Designing a minibinder against the TrpR-like protein YerC/YecD

The target is the TrpR-like protein YerC/YecD from Candidatus Faeciplasma, or possibly one domain of it.

Target sequence: MNNYSYLSDDNAKVLFRAILTLENEQECEDFFSDLCTAREIQEMAQRLEVARLLAKGLVYADISKETGASTTTISRVNRSINYGAGGYSAVIEKLNKDEGDQTV

Starting binder: SEEEARIRATLRALQNLLNDVAHEIAEAAGSEEAREAVEERADAILERAIKLPSYREQVEFLIRKLREVLGGDPKLERFRRRLRRLEREYRAV

Modelled complex:
Amino acid sequence: MNNYSYLSDDNAKVLFRAILTLENEQECEDFFSDLCTAREIQEMAQRLEVARLLAKGLVYADISKETGASTTTISRVNRSINYGAGGYSAVIEKLNKDEGDQTV
Amino acid sequence: SEEEARIRATLRALQNLLNDVAHEIAEAAGSEEAREAVEERADAILERAIKLPSYREQVEFLIRKLREVLGGDPKLERFRRRLRRLEREYRAV
């Protein structure tokens, strides 16, 4: 199992367990809005959307236009998809399998 | 159009190729500072490309920059082969 040094910290493990207790969108909104600034949430959401568009094969120019993300952000997300722990790909695959279940 | 879609596919492949080349060079760098410098240089190339007015210009720019980055380093030969294949496909219309 791949662990980055900051992700193996005991506090980080408690955070992961806390996230795993969330059962619906409302609980996610409540927890993340307390934990994060609005900007931090927006940046995380932007990175996920960039990852989804990269997985669809869009070019950087089109991703930047659609998301407002900088080329630095797009490149870092692409590197994480291609050479990271596989977290983006796993989540995106799960989201695609729930196709049609997203009513939000 | 079909031609435009093929050009975008080539462009996406070139963006991935630059990402792969930068990753390989960064892995050999030996420090986090050196790794960051390699990644920043690759990002700067991509930023310049995105500012060009057409996908064709972005393709041609990335081909030139990748040729420069790859040089003659024998460790990067597989990437030079990928570049040659993409360039051939692009020019075959």

Every structure and binding effect here is a model prediction, and experiments might show something different.

1. Introduce A28L, V38A, V59A and K75R into the binder, and what you get is no real shift in predicted binding. None of these positions holds a steady contact with the target before or after, which probably explains it. The starting design remains our parent.

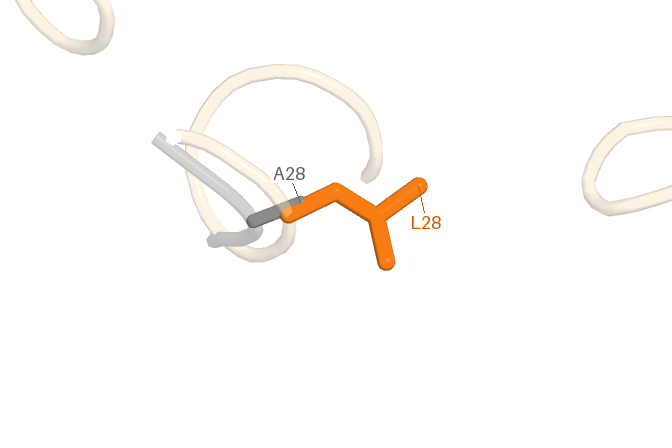
A28L, with no target residue near enough to draw; close-ups show the old side chain in gray, the new in orange and target residues in blue. Here and below, any dashes link polar atoms that lie close in one sampled model; the text counts only contacts that most of the models share.

2. L11F renders the binder far less potent in the prediction. Leu11, on its first helix, packs against Val59 in a target loop. With phenylalanine there is no reliable bound pose, so the rigid ring may be too bulky for this spot.

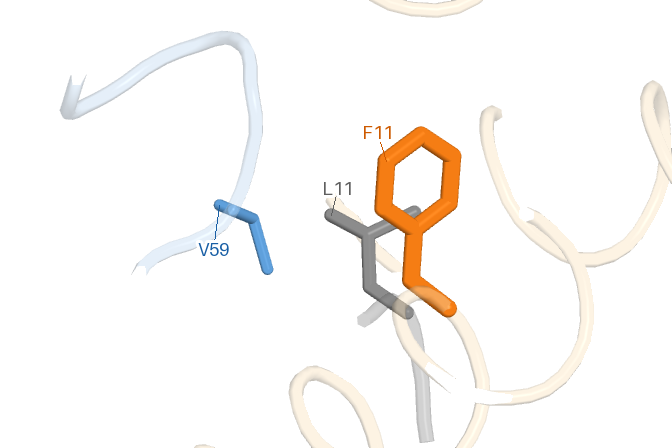
L11F beside the target's Val59.

3. The next substitution is Q58R, and the computed verdict is strongly destabilizing for binding. Gln58, on the binder's third helix, only grazes the target's Ala61, yet arginine leaves the complex without a dependable pose. So faint a contact doesn't explain so large a loss.

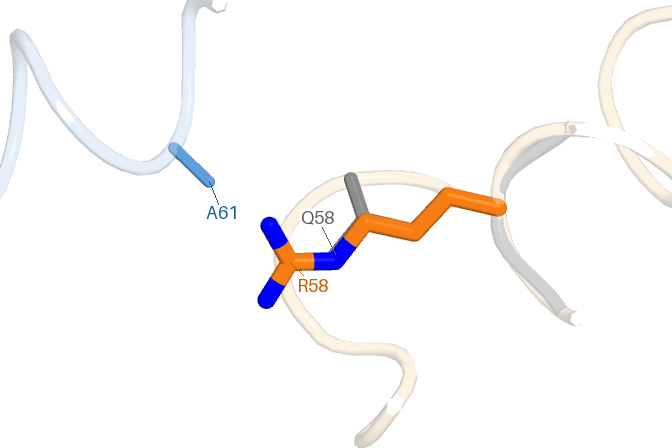
Q58R laid onto the parent's pose, near the target's Ala61.

4. The Y55K mutant is predicted to bind worse. Tyr55, also on the third helix, hydrogen bonds to the target's Asp62, and lysine makes a salt bridge there instead. That sounds attractive, but an exposed charge pair competes with water, and a flexible lysine may not replace the ring's packing surface.

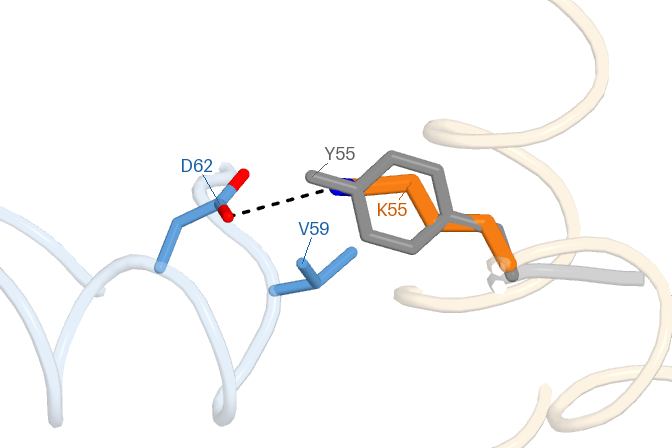
Y55K with the target's Val59 and Asp62.

5. Now we evaluate L11I, E39M, D43Q and L46I, and this binder is expected to bind far more weakly than the parent. On the parent's second helix, Glu39 lies against the target's Arg79, Asp43 bonds to Ser75 and Arg79, and Leu46 meets Tyr60. With those and Leu11 all altered, no convincing pose emerges, and we can't single out a cause.

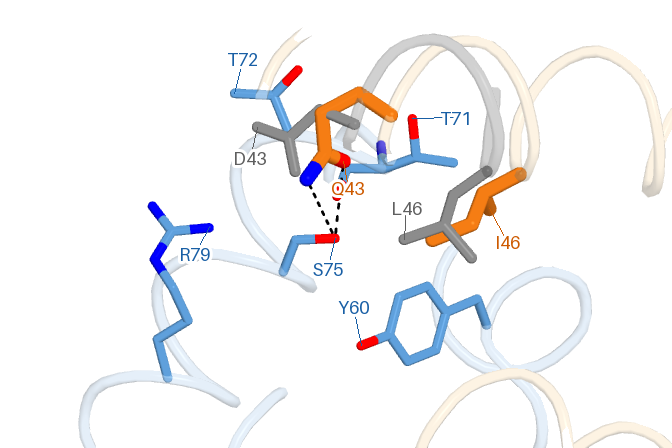
D43Q and L46I among the target's Tyr60, Thr71, Ser75 and Arg79.

6. Introduce L11F, R12L, E47D and I50F, and you get a steep decline in predicted binding, with no trustworthy pose. The parent's Arg12 hydrogen bonds to the target backbone at Leu54 and Leu58, which a leucine side chain cannot do. Ile50 nestles against the target's Tyr60, Ala61 and Thr71, while Glu47 just brushes Thr71. But L11F is damaging alone, so we learn little about the others.

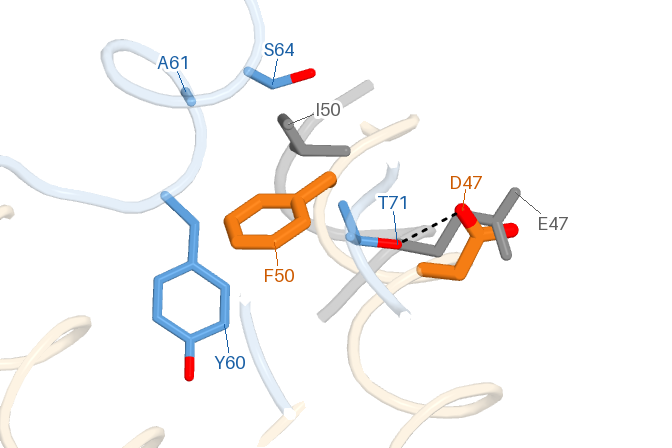
I50F and E47D with the target's Tyr60, Ala61, Ser64 and Thr71.

7. L11F, R12K, N19H and D43Y render the binder much less potent in the model, again without a settled pose. Rings replace Asn19 and Asp43, two small polar residues that meet the target's Arg79. Crowding is plausible, but L11F could account for the loss here too.

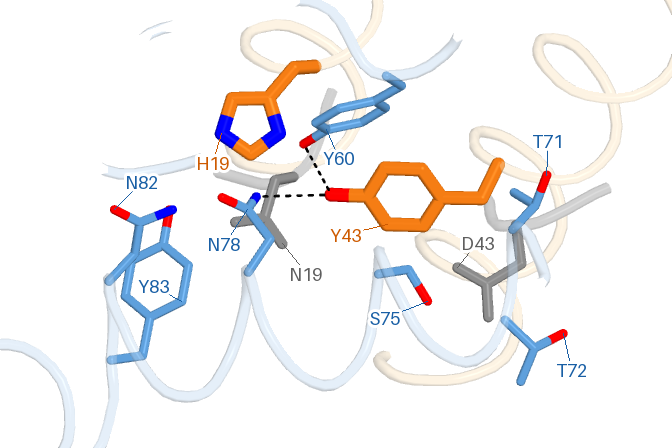
D43Y and N19H near the target's Tyr60, Ser75, Asn78 and Tyr83.

8. For Q15E, the computed verdict is stabilizing for binding. Like the glutamine, Glu15 on the first helix packs against the target's Val59 and Tyr60 and hydrogen bonds to the Tyr60 backbone. A charged carboxylate may simply accept that bond more strongly. Elsewhere, the binder's Glu47 and Tyr55 gain packing against the target's Thr71 and Asp62, respectively. This mutant becomes the parent.

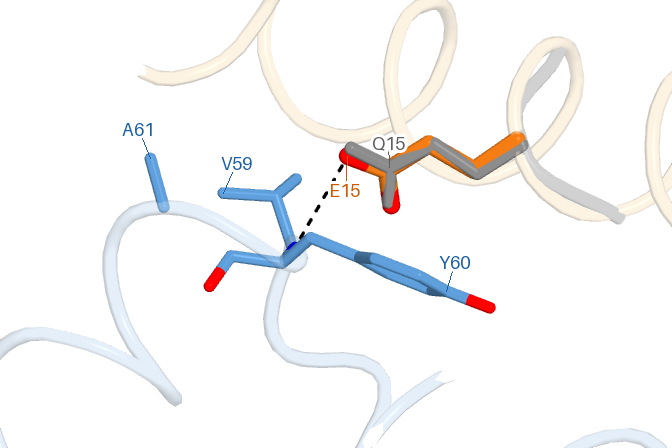
Q15E with the target's Val59, Tyr60 and Ala61.

9. The E15L mutant is predicted to bind far worse. Leucine keeps the packing against the target's Val59 and Tyr60 but cannot make the backbone hydrogen bond. Other contacts come and go, yet the likeliest lesson is that a target backbone group needs a polar partner here. We keep Glu15.

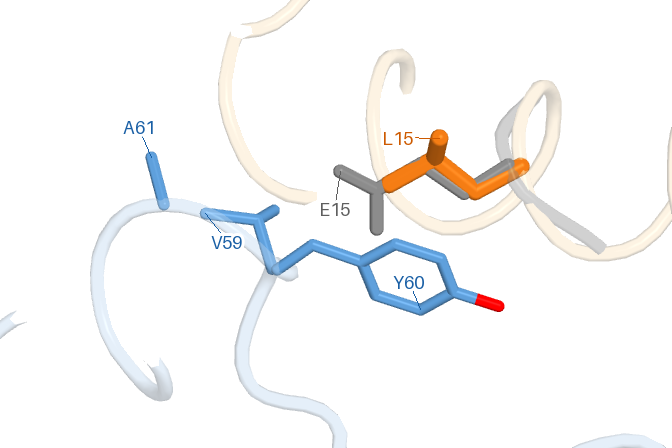
E15L with the target's Val59, Tyr60 and Ala61.

10. We evaluate D43E, and the computed binding is about as strong as the parent's. The longer acid keeps the salt bridge to the target's Arg79 and trades the Ser75 hydrogen bond for packing against Thr72 and Ser75. The exchange looks even, and Asp43 stays.

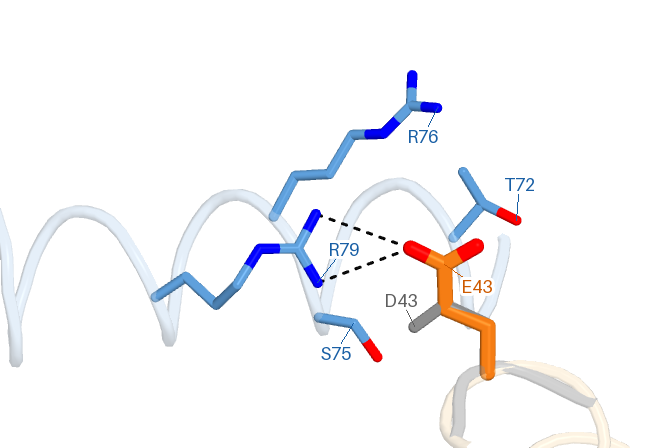
D43E with the target's Thr72, Ser75, Arg76 and Arg79.

11. Introduce E15Q, H23R, A28E and L46M, and what you get is a large decline in predicted binding. Gln15 keeps its contacts, Arg23 lies against the target's Tyr83 as histidine did, Glu28 makes no steady contact, and Met46 adds the target's Thr71 to Tyr60. Undoing Q15E probably contributes, but the contacts don't explain the size of the drop.

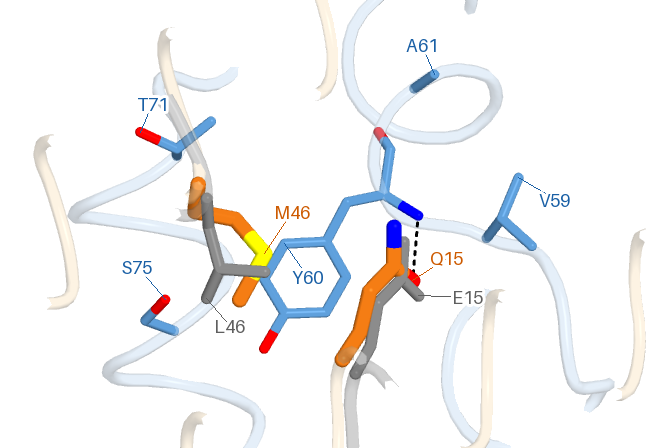
E15Q and L46M with the target's Val59, Tyr60, Ala61 and Thr71.

12. R8K, N16D, A34G and E39Y render the binder more potent in the prediction. Arg8 hardly reached the target, whereas Lys8 packs against its Val59 and forms a salt bridge with Asp62. Asp16 retains the hydrogen bond to the target's Asn78, Tyr39 takes over the packing against Arg79, and Gly34 has no steady contact. The binder's Asn19 also gains a bond to Arg79, and its Arg12 trades the target's Asn78 for Leu54. We can't divide the credit, and all four substitutions enter the new parent.

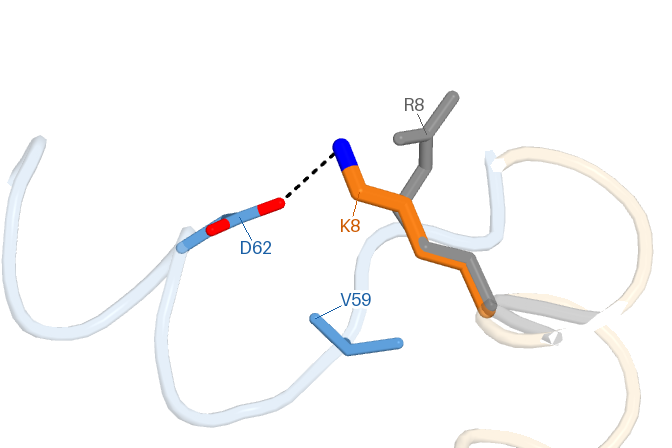
R8K with the target's Val59 and Asp62.

13. Next come L11V, R12A, N19Q and Y55K, and the computed verdict is heavily destabilizing. Val11 still meets the target's Val59, but Ala12 gives up arginine's backbone bonds and Lys55 scarcely reaches Val59 or Asp62. Gln19 leaves the target's Arg79 for Tyr60 and Ser75. A looser grip around the target loop is a likely cause, though only Y55K has been tested alone.

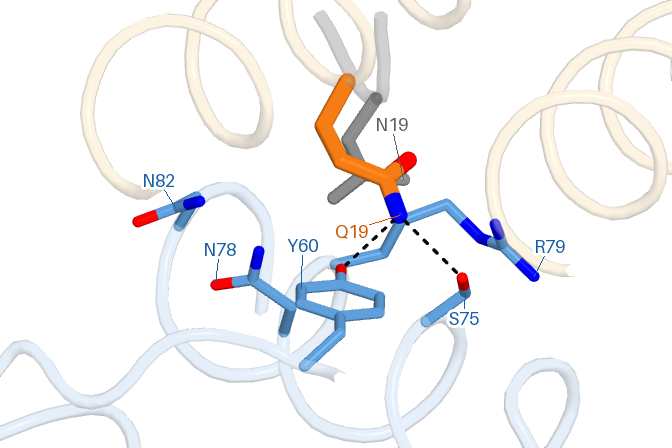
N19Q among the target's Tyr60, Ser75, Asn78 and Arg79.

14. The mutant with D16E, D43N, L46M and E47D is predicted to bind about as well as the parent. Glu16 reaches the target's Asn82 as well as Asn78, Met46 preserves leucine's packing, and Asp47 nearly loses Thr71. Asn43 keeps only its bond to the target's Ser75. So the salt bridge to Arg79 seems dispensable, or is offset in this combination. The parent stands.

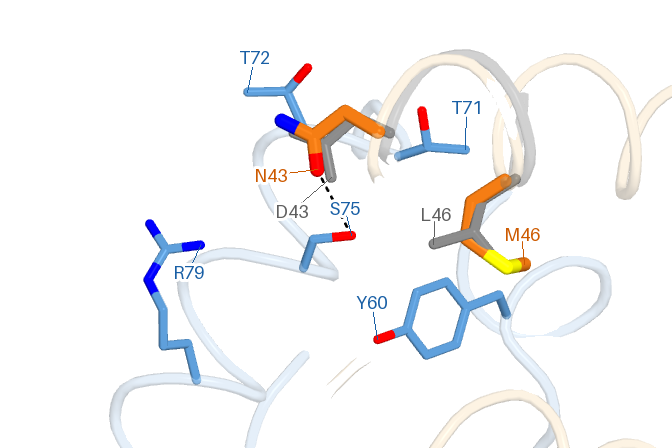
D43N and L46M with the target's Tyr60, Thr71, Ser75 and Arg79.

15. We evaluate H23M, and this binder is expected to bind about as strongly as the parent. Methionine lies against the target's Tyr83 just as histidine does, suggesting that this contact needs no ring. The binder's Arg12 also exchanges its bonds to the target's Leu54 and Leu58 for packing against Tyr60, with no evident net cost. His23 stays.

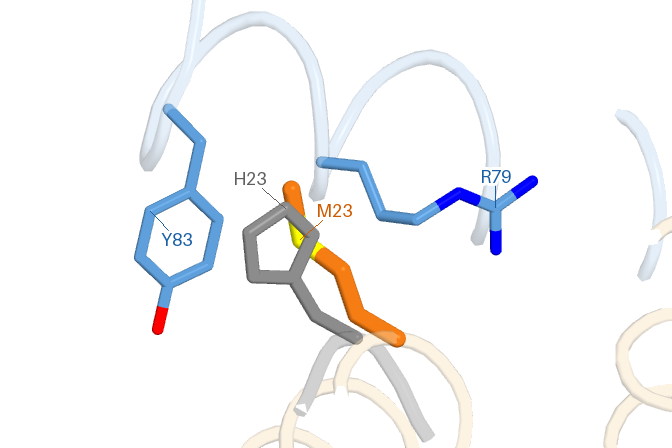
H23M near the target's Arg79 and Tyr83.

16. Introduce R12L, E15Y, D20F and Y39L, and you get a sharp decline in predicted binding, with no reliable pose. Arg12 and Glu15 bonded to the target backbone, Asp20 bonded to its Tyr83, and Tyr39 lay against its Arg79. Replacing three charged hydrogen bonders with largely nonpolar groups probably strips away too much at once.

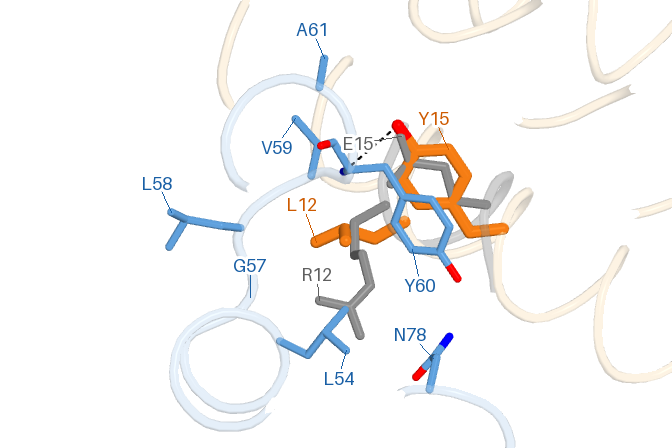
R12L and E15Y with the target's Leu54, Leu58, Val59 and Tyr60.

17. K8R, L11F, R12N and L46H render the binder far less potent in the model, and its pose shifts. Arg8 and Phe11 have no steady contact, Asn12 keeps only the target's Val59, and Glu15 loses its backbone bond. His46 picks up the target's Ser75, and the binder's Glu36 and Asp43 form salt bridges with Arg76. These apparently can't make up for the lost hold on the loop.

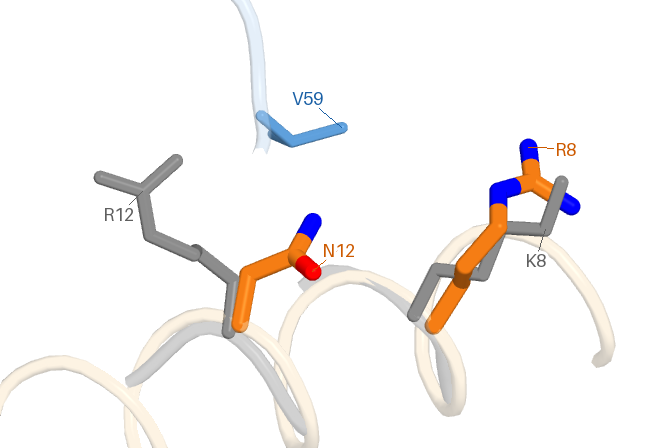
R12N and K8R near the target's Val59, with the old binder laid onto the new pose.

18. For E47Q, the computed verdict is neutral for binding. Glu47 packs against the target's Thr71, while glutamine only skims it, and the binder's Asp43 loses a backbone hydrogen bond to that threonine. Neither contact seems to matter much, and Glu47 stays.

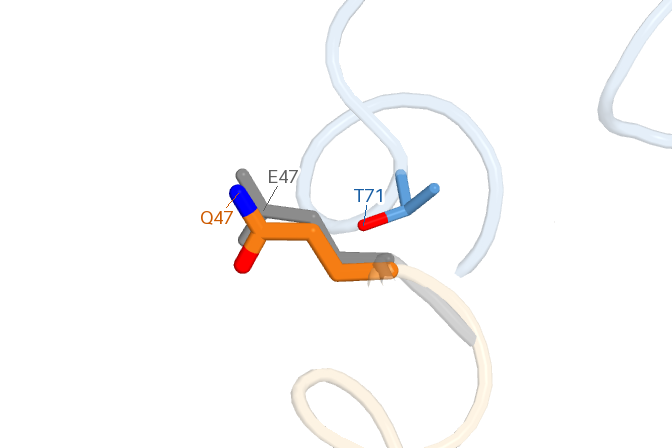
E47Q beside the target's Thr71.

19. The mutant with A5R, K8R, A9R and Y39F is predicted to bind about as well as the parent. Arg5 and Arg9 find no steady partner. Arg8 keeps the target's Val59 but loses the Asp62 salt bridge, and Phe39 packs against Arg79 as tyrosine did. That salt bridge and the tyrosine hydroxyl both look optional here, and the parent stands.

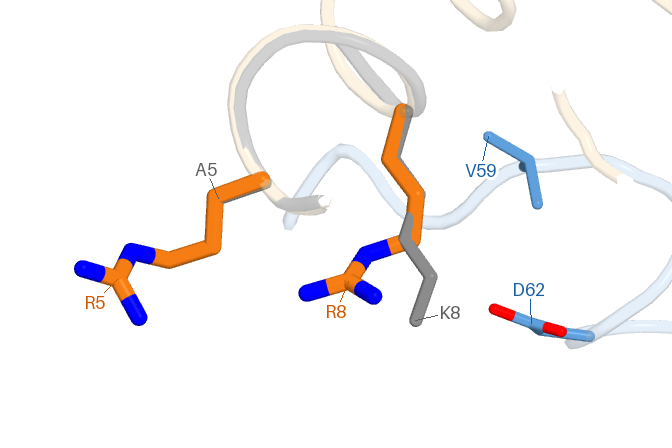
K8R and A5R near the target's Val59 and Asp62.

The best design is therefore mutant 12, which carries R8K, Q15E, N16D, A34G and E39Y. It has a confidently modelled interface and is predicted to bind better than the starting design.

Final binder: SEEEARIKATLRALEDLLNDVAHEIAEAAGSEEGREAVYERADAILERAIKLPSYREQVEFLIRKLREVLGGDPKLERFRRRLRRLEREYRAV

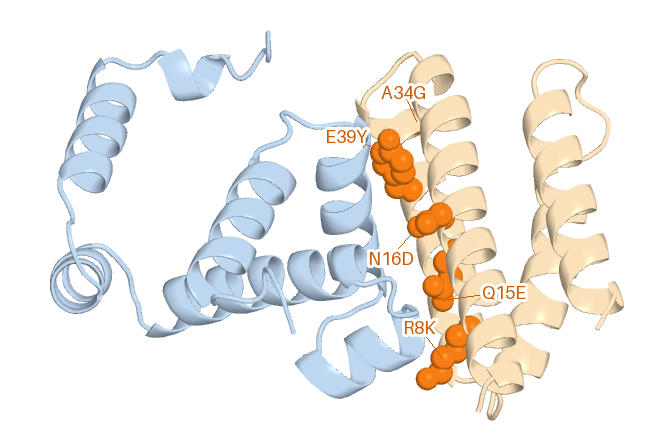
The whole final complex, with the target in pale blue, the binder in pale orange and side chains that differ from the start as orange spheres.

So what does this target want? The predictions favor a close hold around its Val59 and Tyr60. On the binder, that means a hydrogen bond acceptor at position 15, preferably glutamate, leucine rather than phenylalanine at 11, and tyrosine rather than lysine at 55. Arg12 and Ile50 look worth keeping, though they are only ever replaced alongside other damaging substitutions.

Along the target's stretch from Thr71 to Tyr83, the predictions allow more choice. The binder can use either acid at 43, histidine or methionine at 23, and glutamate or glutamine at 47. In combinations, it also accepts an acid at 16, either tyrosine or phenylalanine at 39, and leucine or methionine at 46. Its Asn19 and Asp20 add hydrogen bonds whose individual worth is untested.

The predictions argue against arginine at binder position 58, against trading the backbone bond at 15 for nonpolar packing, and against assuming that a new salt bridge means tighter binding.